Side-chain changes in a nanobody against nitrogen regulatory protein P-II

The nanobody covers one face of a helix in nitrogen regulatory protein P-II, together with the edge of the neighbouring loop and strand. This surface is acidic at one end and largely hydrophobic at the other. All structures here are modelled, so every effect on binding is a prediction rather than a measurement.

Target sequence: MKKIEAIFPPSRVGDVRQALLDLSLLEFVLSDVKDFAPRNRSVTRYRGVEHVADDKSAVRLEIVTRDTQTEIVAEAILTALIGYGADTRILVSDVYEILTH

Starting nanobody: QVQLVESGGGMVQPGGSLRLSCAASGFTFYDYFMHWVRRAPGKGPEWVSTINHLGNATYYADSVKGRFTISRDNAKNTLYLQMNSLKPEDTALYYCAKYKLDYYLSPEAMGYWGQGTQVTVSS

Predicted starting complex, target first:
């Protein structure tokens, strides 16, 4: 089994969920995260105080797939994210699921 | 080996139509999403359209929505692009493409491309 992790902008959650629904994939985890990278560095001013940040609000998707479906699911996520370029990461890892029910 | 061979390009007047074909071999065609990408003279590659492995979900760049239709025939290992209401800005070399998933992926990582077929739209 594989776990797919994807990090993408919150504005694209709808597109990603639709792409997974098109594959009849209804079970996954979404979490709100901060994406830390030098490319995300920004400087803002609030009440006369300068703020420096090097993080960006993002969403992380986690979905577990069979080995034979992993490539199709990755392609669906990539297709849903066309136009957002280098801010998108998809990681694939081997996992072993322990079923409790 | 992955082979993608595009055909059906040509010269047309604005408002004309063309149908592009892509013959695929060297992989299990029905296991993969397929894509059309175009390159205008002096520009980088531009994504045009995507179809899922079953042919039941299709995606289009805003610049071509309503004018282009992607389709596939999994029995013939063939990808199609029906192009209607062609404009001069559609002039480009058109490639069919496949993701290469041997390595880390990004949304712009089209790893396998054909040789392309030229589409020219002019008066």
């Amino acid at each position: 089994m594989k776990k797919i992790e994807a990090i993408f902008p919150p504005s694209r959650v709808g597109d990603v969920r639709q792409a997974l629904l098109d594959l009849s994939l209804l079970e996954f985890v979404l979490s709100d995260v901060k994406d830390f990278a030098p490319r995300n560095r920004s400087v803002t001013r609030y009440r006369g105080v300068e703020h420096v940040a090097d993080d960006k609000s993002a969403v992380r998707l986690e979905i577990v797939t069979r080995d034979t479906q992993t490539e199709i699911v990755a392609e669906a996520i990539l297709t849903a994210l066309i136009g957002y370029g280098a801010d998108t990461r998809i990681l694939v890892s081997d996992v072993y699921e322990i079923l409790t029910h | 080996q992955v082979q993608l061979v595009e055909s059906g390009g040509g010269m047309v007047q604005p408002g004309g139509s063309l149908r592009l074909s892509c013959a695929a071999s060297g992989f299990t065609f029905y296991d993969y999403f397929m894509h059309w990408v175009r390159r205008a003279p002096g520009k980088g590659p531009e994504w045009v359209s995507t179809i899922n492995h079953l042919g039941n979900a299709t995606y289009y760049a805003d610049s071509v929505k309503g004018r282009f239709t992607i389709s596939r025939d999994n029995a013939k290992n063939t990808l199609y692009l029906q192009m209607n209401s062609l404009k001069p800005e559609d002039t480009a070399l058109y490639y069919c493409a496949k993701y290469k998933l041997d390595y880390y992926l990004s949304p712009e990582a089209m790893g396998y491309w054909g040789q392309g077929t030229q589409v020219t739209v002019s008066s």

Residues are numbered sequentially along each chain, not by an antibody scheme. Initially, the binder's F33 in CDR1 lies across target E75, A76 and T79, while CDR2 meets target I72 and T79. CDR3 follows the target helix from E71 to I82, which the binder's framework W47 also touches. Each design alters the current lead, the best binder up to that point.

1. The first design combines D31->W, Y99->K and E108->Q. Beforehand, D31 grazes target I72 and E75, Y99 in CDR3 rests on target E75 and L78, and E108 has no stable partner. Relative to the start, the changes lower predicted affinity and are dropped. No reliable pose emerges; losing the aromatic ring at 99 is one possible cause.

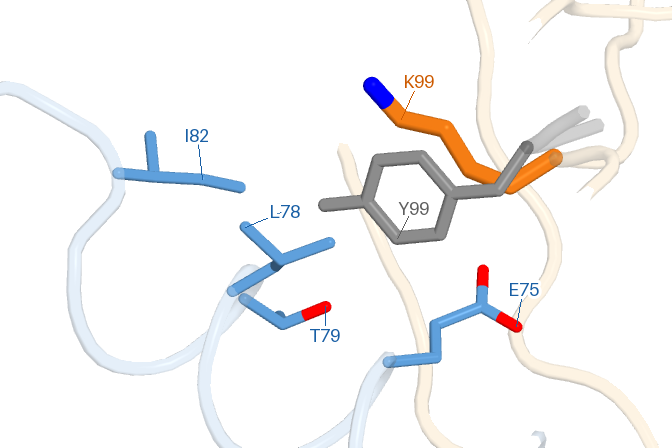
Y99->K beside target E75, L78, T79 and I82, with the old side chain gray, the new one orange and target residues blue. Only one of the repeated predictions is pictured each time, with dashes for its possible hydrogen bonds; the text counts only contacts that most of the models share.

2. D31->N and E108->D revisit two of those positions, alongside A57->K in CDR2, where alanine scarcely reaches target D22. The set is predicted to be affinity-enhancing and becomes the current lead. K57 forms a salt bridge with target D22, while N31 and D108 add no contacts. Elsewhere, Y99 gains hydrogen bonds to target T79, though some CDR3 packing is lost. The charge pair plausibly helps, but its effect is not isolated.

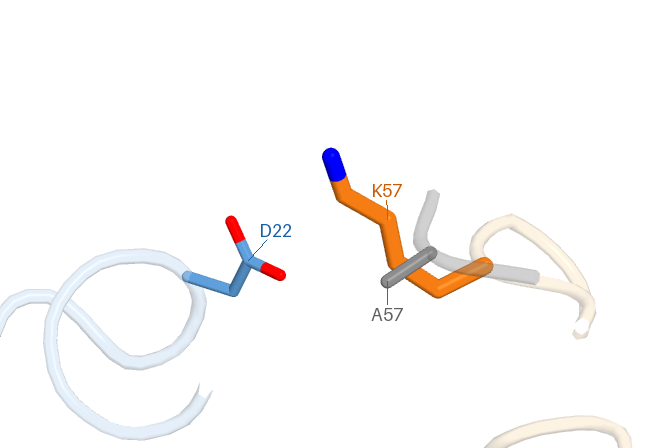
A57->K beside target D22.

3. T50->V replaces a CDR2 threonine lying against target T79. The binder is expected to lose affinity, so T50 stays. Valine only brushes target T79 and I82, and the pose shifts, costing Y32 and F33 their hydrogen bonds to the helix. Since the two side chains are similar in size, the hydroxyl probably helps seat the binder.

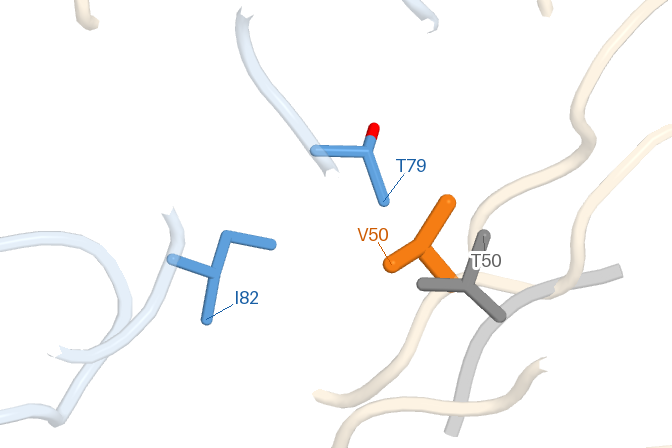
T50->V beside target T79 and I82.

4. Y59->H, Y99->L and L101->I alter three contact residues: Y59 touches target T79, Y99 engages target E75, L78 and T79, and L101 meets target E71. In the model, this binder greatly underperforms the current lead. Its placement is uncertain, although shrinking two tyrosines could leave the helix poorly covered.

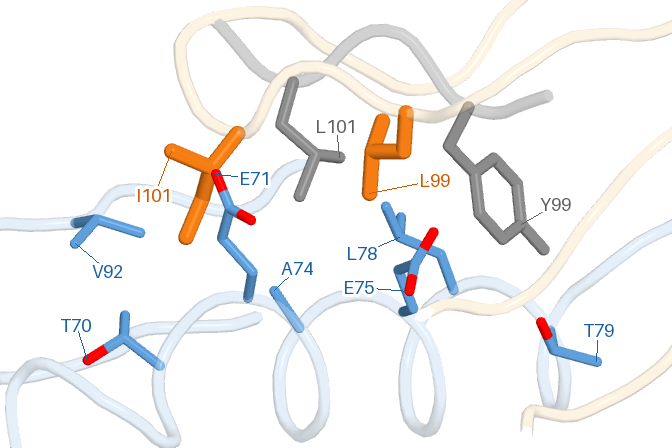
L101->I and Y99->L beside target E71, A74, E75, L78 and T79.

5. N31->F, K57->N and P107->L replace a marginal contact, the partner of target D22 and a CDR3 proline that here lacks a persistent contact. So changed, the binder is predicted to bind less strongly. F31 remains marginal, L107 reaches target I82, and N57 touches target D22 without a salt bridge. The missing charge may outweigh the added packing.

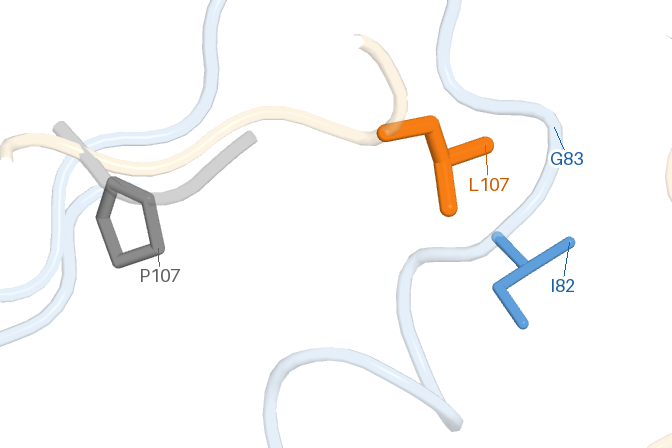
P107->L beside target I82 and G83, with the old binder laid onto the new pose.

6. F33->Y, K57->L and Y99->W come together. F33 spans target E75, A76 and T79, with a backbone hydrogen bond to E75; K57 pairs with target D22, and Y99 bonds to target T79. For predicted binding, this is a large step backward. No dependable pose is found, perhaps because two enlarged rings crowd the helix as the salt bridge is removed.

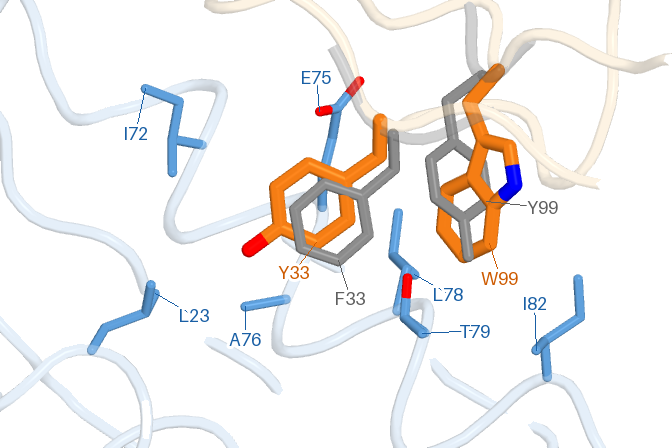
F33->Y and Y99->W beside target I72, E75, A76, L78, T79 and I82.

7. F33->L, K57->T and Y99->R replace the same two helix contacts and the same salt-bridging lysine. Against the current lead, they sharply lower computed affinity. Again the complex cannot be modelled with confidence. Losing both rings and the charge at 57 is a plausible cause, but the contributions cannot be separated.

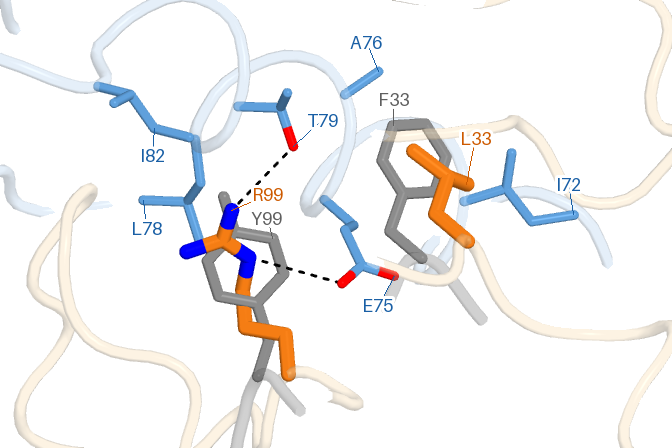
Y99->R and F33->L beside target E75, A76, L78 and T79.

8. Y99->W alone replaces the tyrosine that covers target E75 and L78 and hydrogen-bonds to target T79. The prediction classes it as affinity-reducing. Tryptophan contacts target L78 and I82 but gives up the other interactions, suggesting that the larger ring fits this site less well.

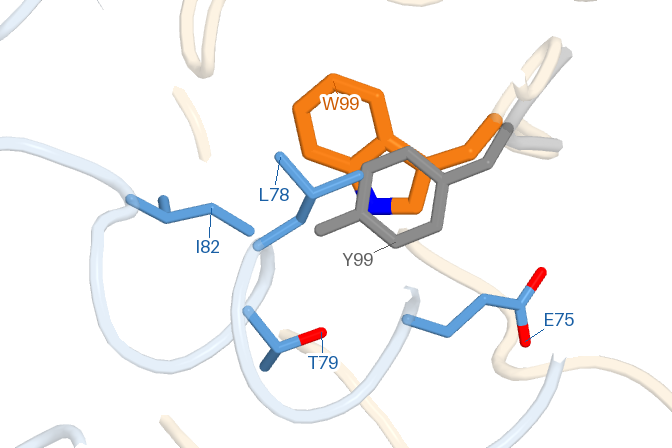
Y99->W beside target E75, L78, T79 and I82.

9. M110->F changes a CDR3 residue with no lasting target contact. The binder shows a predicted gain in affinity and becomes the current lead. F110 only skims target I82, but P107 gains packing against target L81 and G85, and F33 against target I72, while Y99 loses its bonds to target T79. The ring may act indirectly, by shaping CDR3.

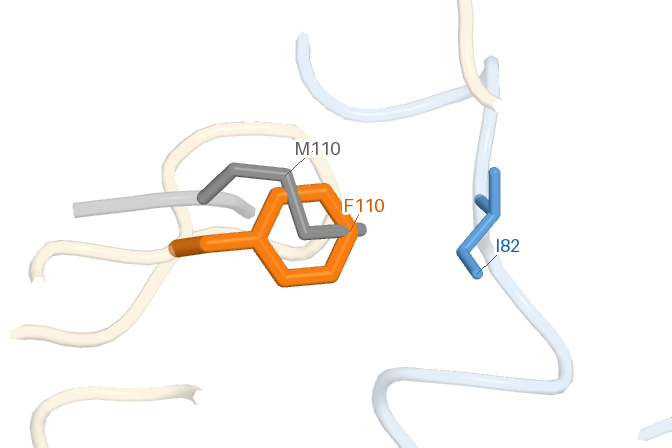
M110->F beside target I82.

10. L101->N, P107->N and D108->N all fall in CDR3. In the current lead, L101 touches target E71 and E75, P107 sits among target L78, L81, G85 and T88, and D108 hydrogen-bonds to the target backbone at G83 and G85. The modelled binder falls far short of the current lead. It has no trustworthy pose; polar amides probably substitute poorly for the two nonpolar side chains.

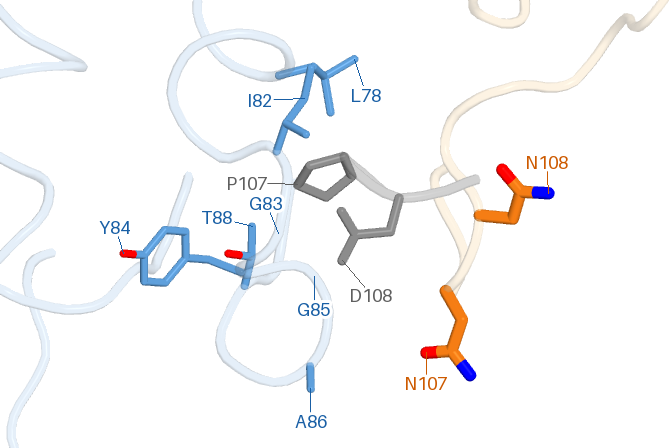
P107->N and D108->N beside target L78, G83, G85 and T88, with the variant laid onto the earlier design's pose.

11. Y99->F removes the hydroxyl from a ring now resting on target L78. With this change, the binder is expected to bind less strongly. Phenylalanine touches target E75, L78 and I82, so the contacts do not explain the loss. The hydroxyl seems useful even without a steady hydrogen bond to the target.

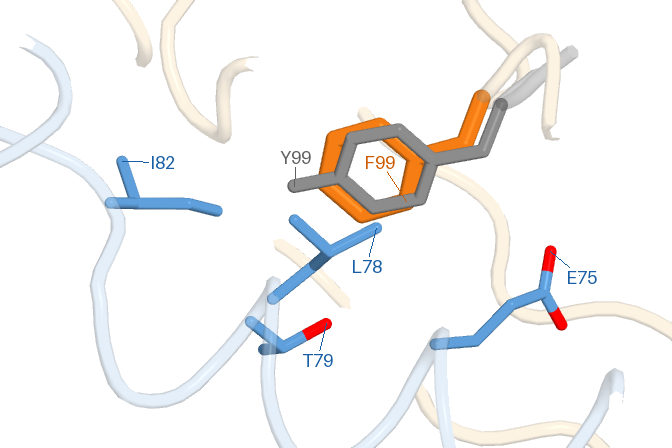
Y99->F beside target E75, L78, T79 and I82.

12. P107->A trims the proline lodged between target L78, L81, G85 and T88. In computed binding, it is a step backward. Alanine keeps both leucine contacts but loses the other two, and D108 no longer packs against target G83. Proline likely both fills this corner and stiffens CDR3.

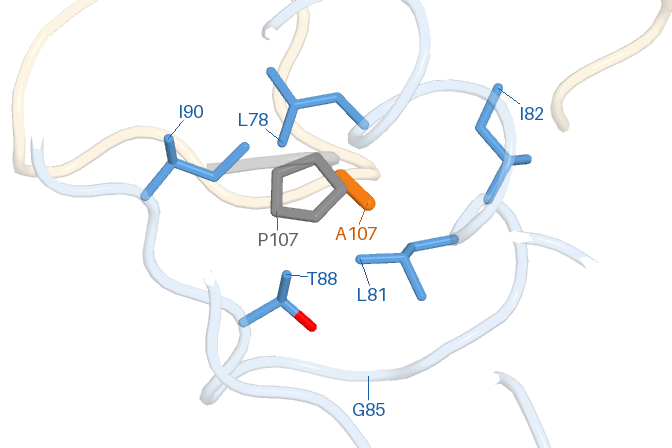
P107->A beside target L78, L81, G85 and T88.

13. Y32->H replaces a CDR1 tyrosine that lies against target E71 and E75 and hydrogen-bonds to the former. The change raises predicted affinity and is carried forward. Histidine still touches both glutamates but bonds to target E75 instead. Its shorter ring may place a donor more favourably on this acidic patch.

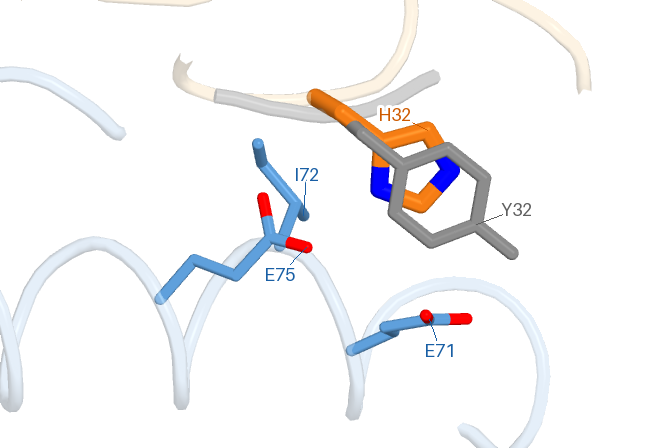
Y32->H beside target E71, I72 and E75.

14. F33->M, Y59->N and D108->S span all three CDRs. F33 covers target I72, E75, A76 and T79, Y59 meets target T79, and D108 holds the target loop's backbone. The combination is predicted to be strongly affinity-reducing. The pose shifts: M33 misses target I72, N59 hardly reaches target T79, and S108 disengages. Several weakened contacts probably add up.

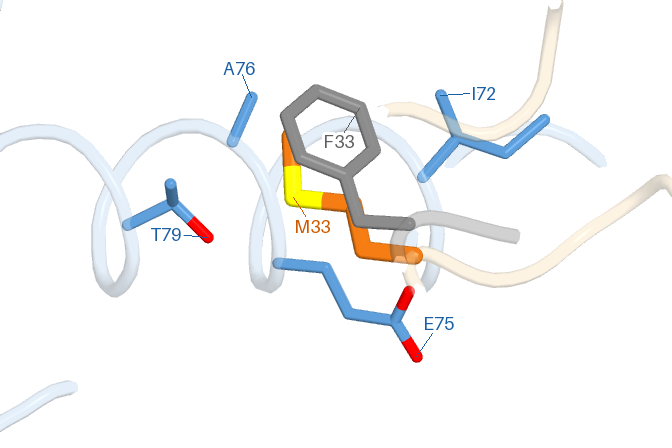
F33->M beside target I72, E75, A76 and T79.

15. L101->F, S106->T and F110->R alter CDR3, where L101 rests on target E71 and A74, S106 grazes target L78 and G85, and F110 grazes target I82. This binder is predicted to perform far below the current lead. F101 adds target E75, but T106 and R110 make no stable contact. L105 also leaves target I90, and P107 leaves target L78 and L81, suggesting that CDR3 is unseated from the hydrophobic patch.

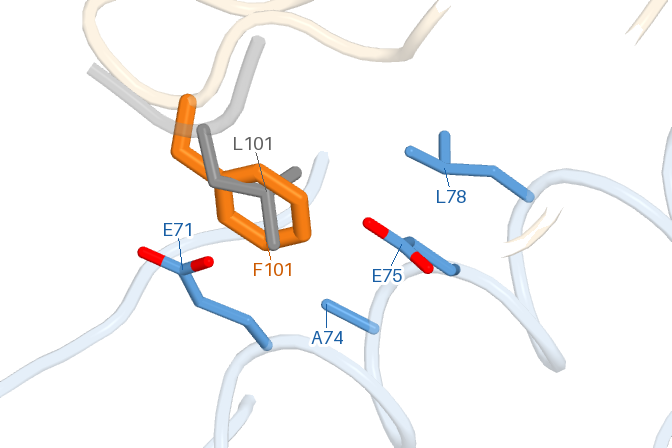
L101->F beside target E71, A74, E75 and L78.

16. H32->N replaces the ring that touches target E71 and bonds to target E75. The resulting binder is expected to bind less strongly, so H32 stays. Asparagine merely brushes target E75, and contacts rearrange elsewhere. A polar group alone appears insufficient without a ring's packing surface.

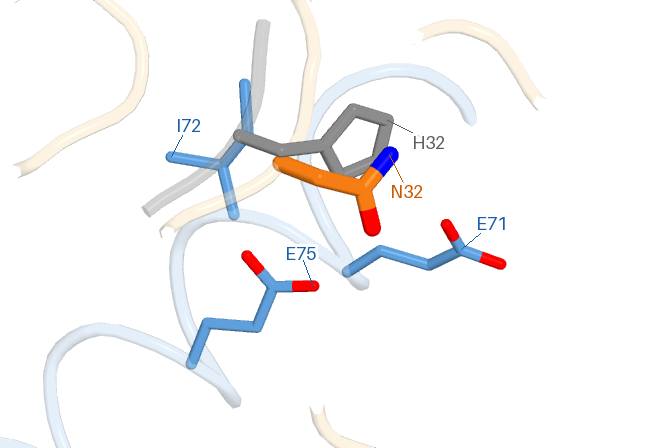
H32->N beside target E71, I72 and E75.

The best overall is design 13, which carries D31->N, Y32->H, A57->K, E108->D and M110->F. Its interface is modelled confidently, and its predicted binding is far better than that of the start.

Final nanobody: QVQLVESGGGMVQPGGSLRLSCAASGFTFYNHFMHWVRRAPGKGPEWVSTINHLGNKTYYADSVKGRFTISRDNAKNTLYLQMNSLKPEDTALYYCAKYKLDYYLSPDAFGYWGQGTQVTVSS

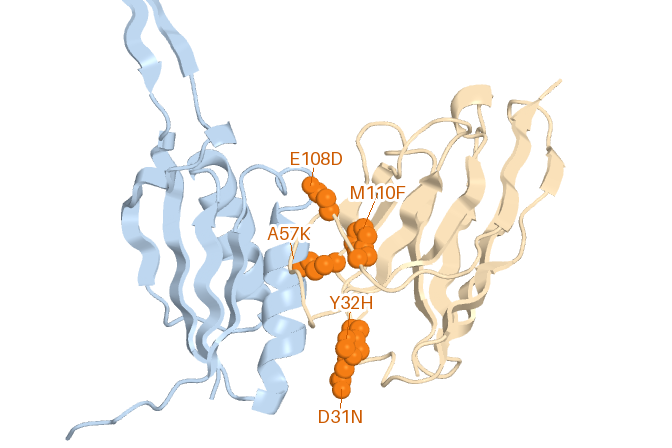
The final complex, with the target pale blue, the binder pale orange and side chains that differ from the start as orange spheres.

The predictions favour a binder that covers the target helix with closely fitted rings: histidine at 32 against the glutamates, phenylalanine at 33 across the middle, and tyrosine at 99 over target L78. T50, Y59 and L101 support this core. At the edges, they favour lysine at 57 facing target D22, proline at 107 where helix meets loop, and aspartate at 108 against the loop backbone, with phenylalanine at 110 nearby. The preferences at 32, 50, 99, 107 and 110 rest on single changes, whereas the others are inferred from combinations. The predictions discourage removing the hydroxyl at 50 or 99, enlarging the ring at 99, dropping the ring at 32 or 107, and combinations that put polar side chains in the nonpolar positions of CDR3.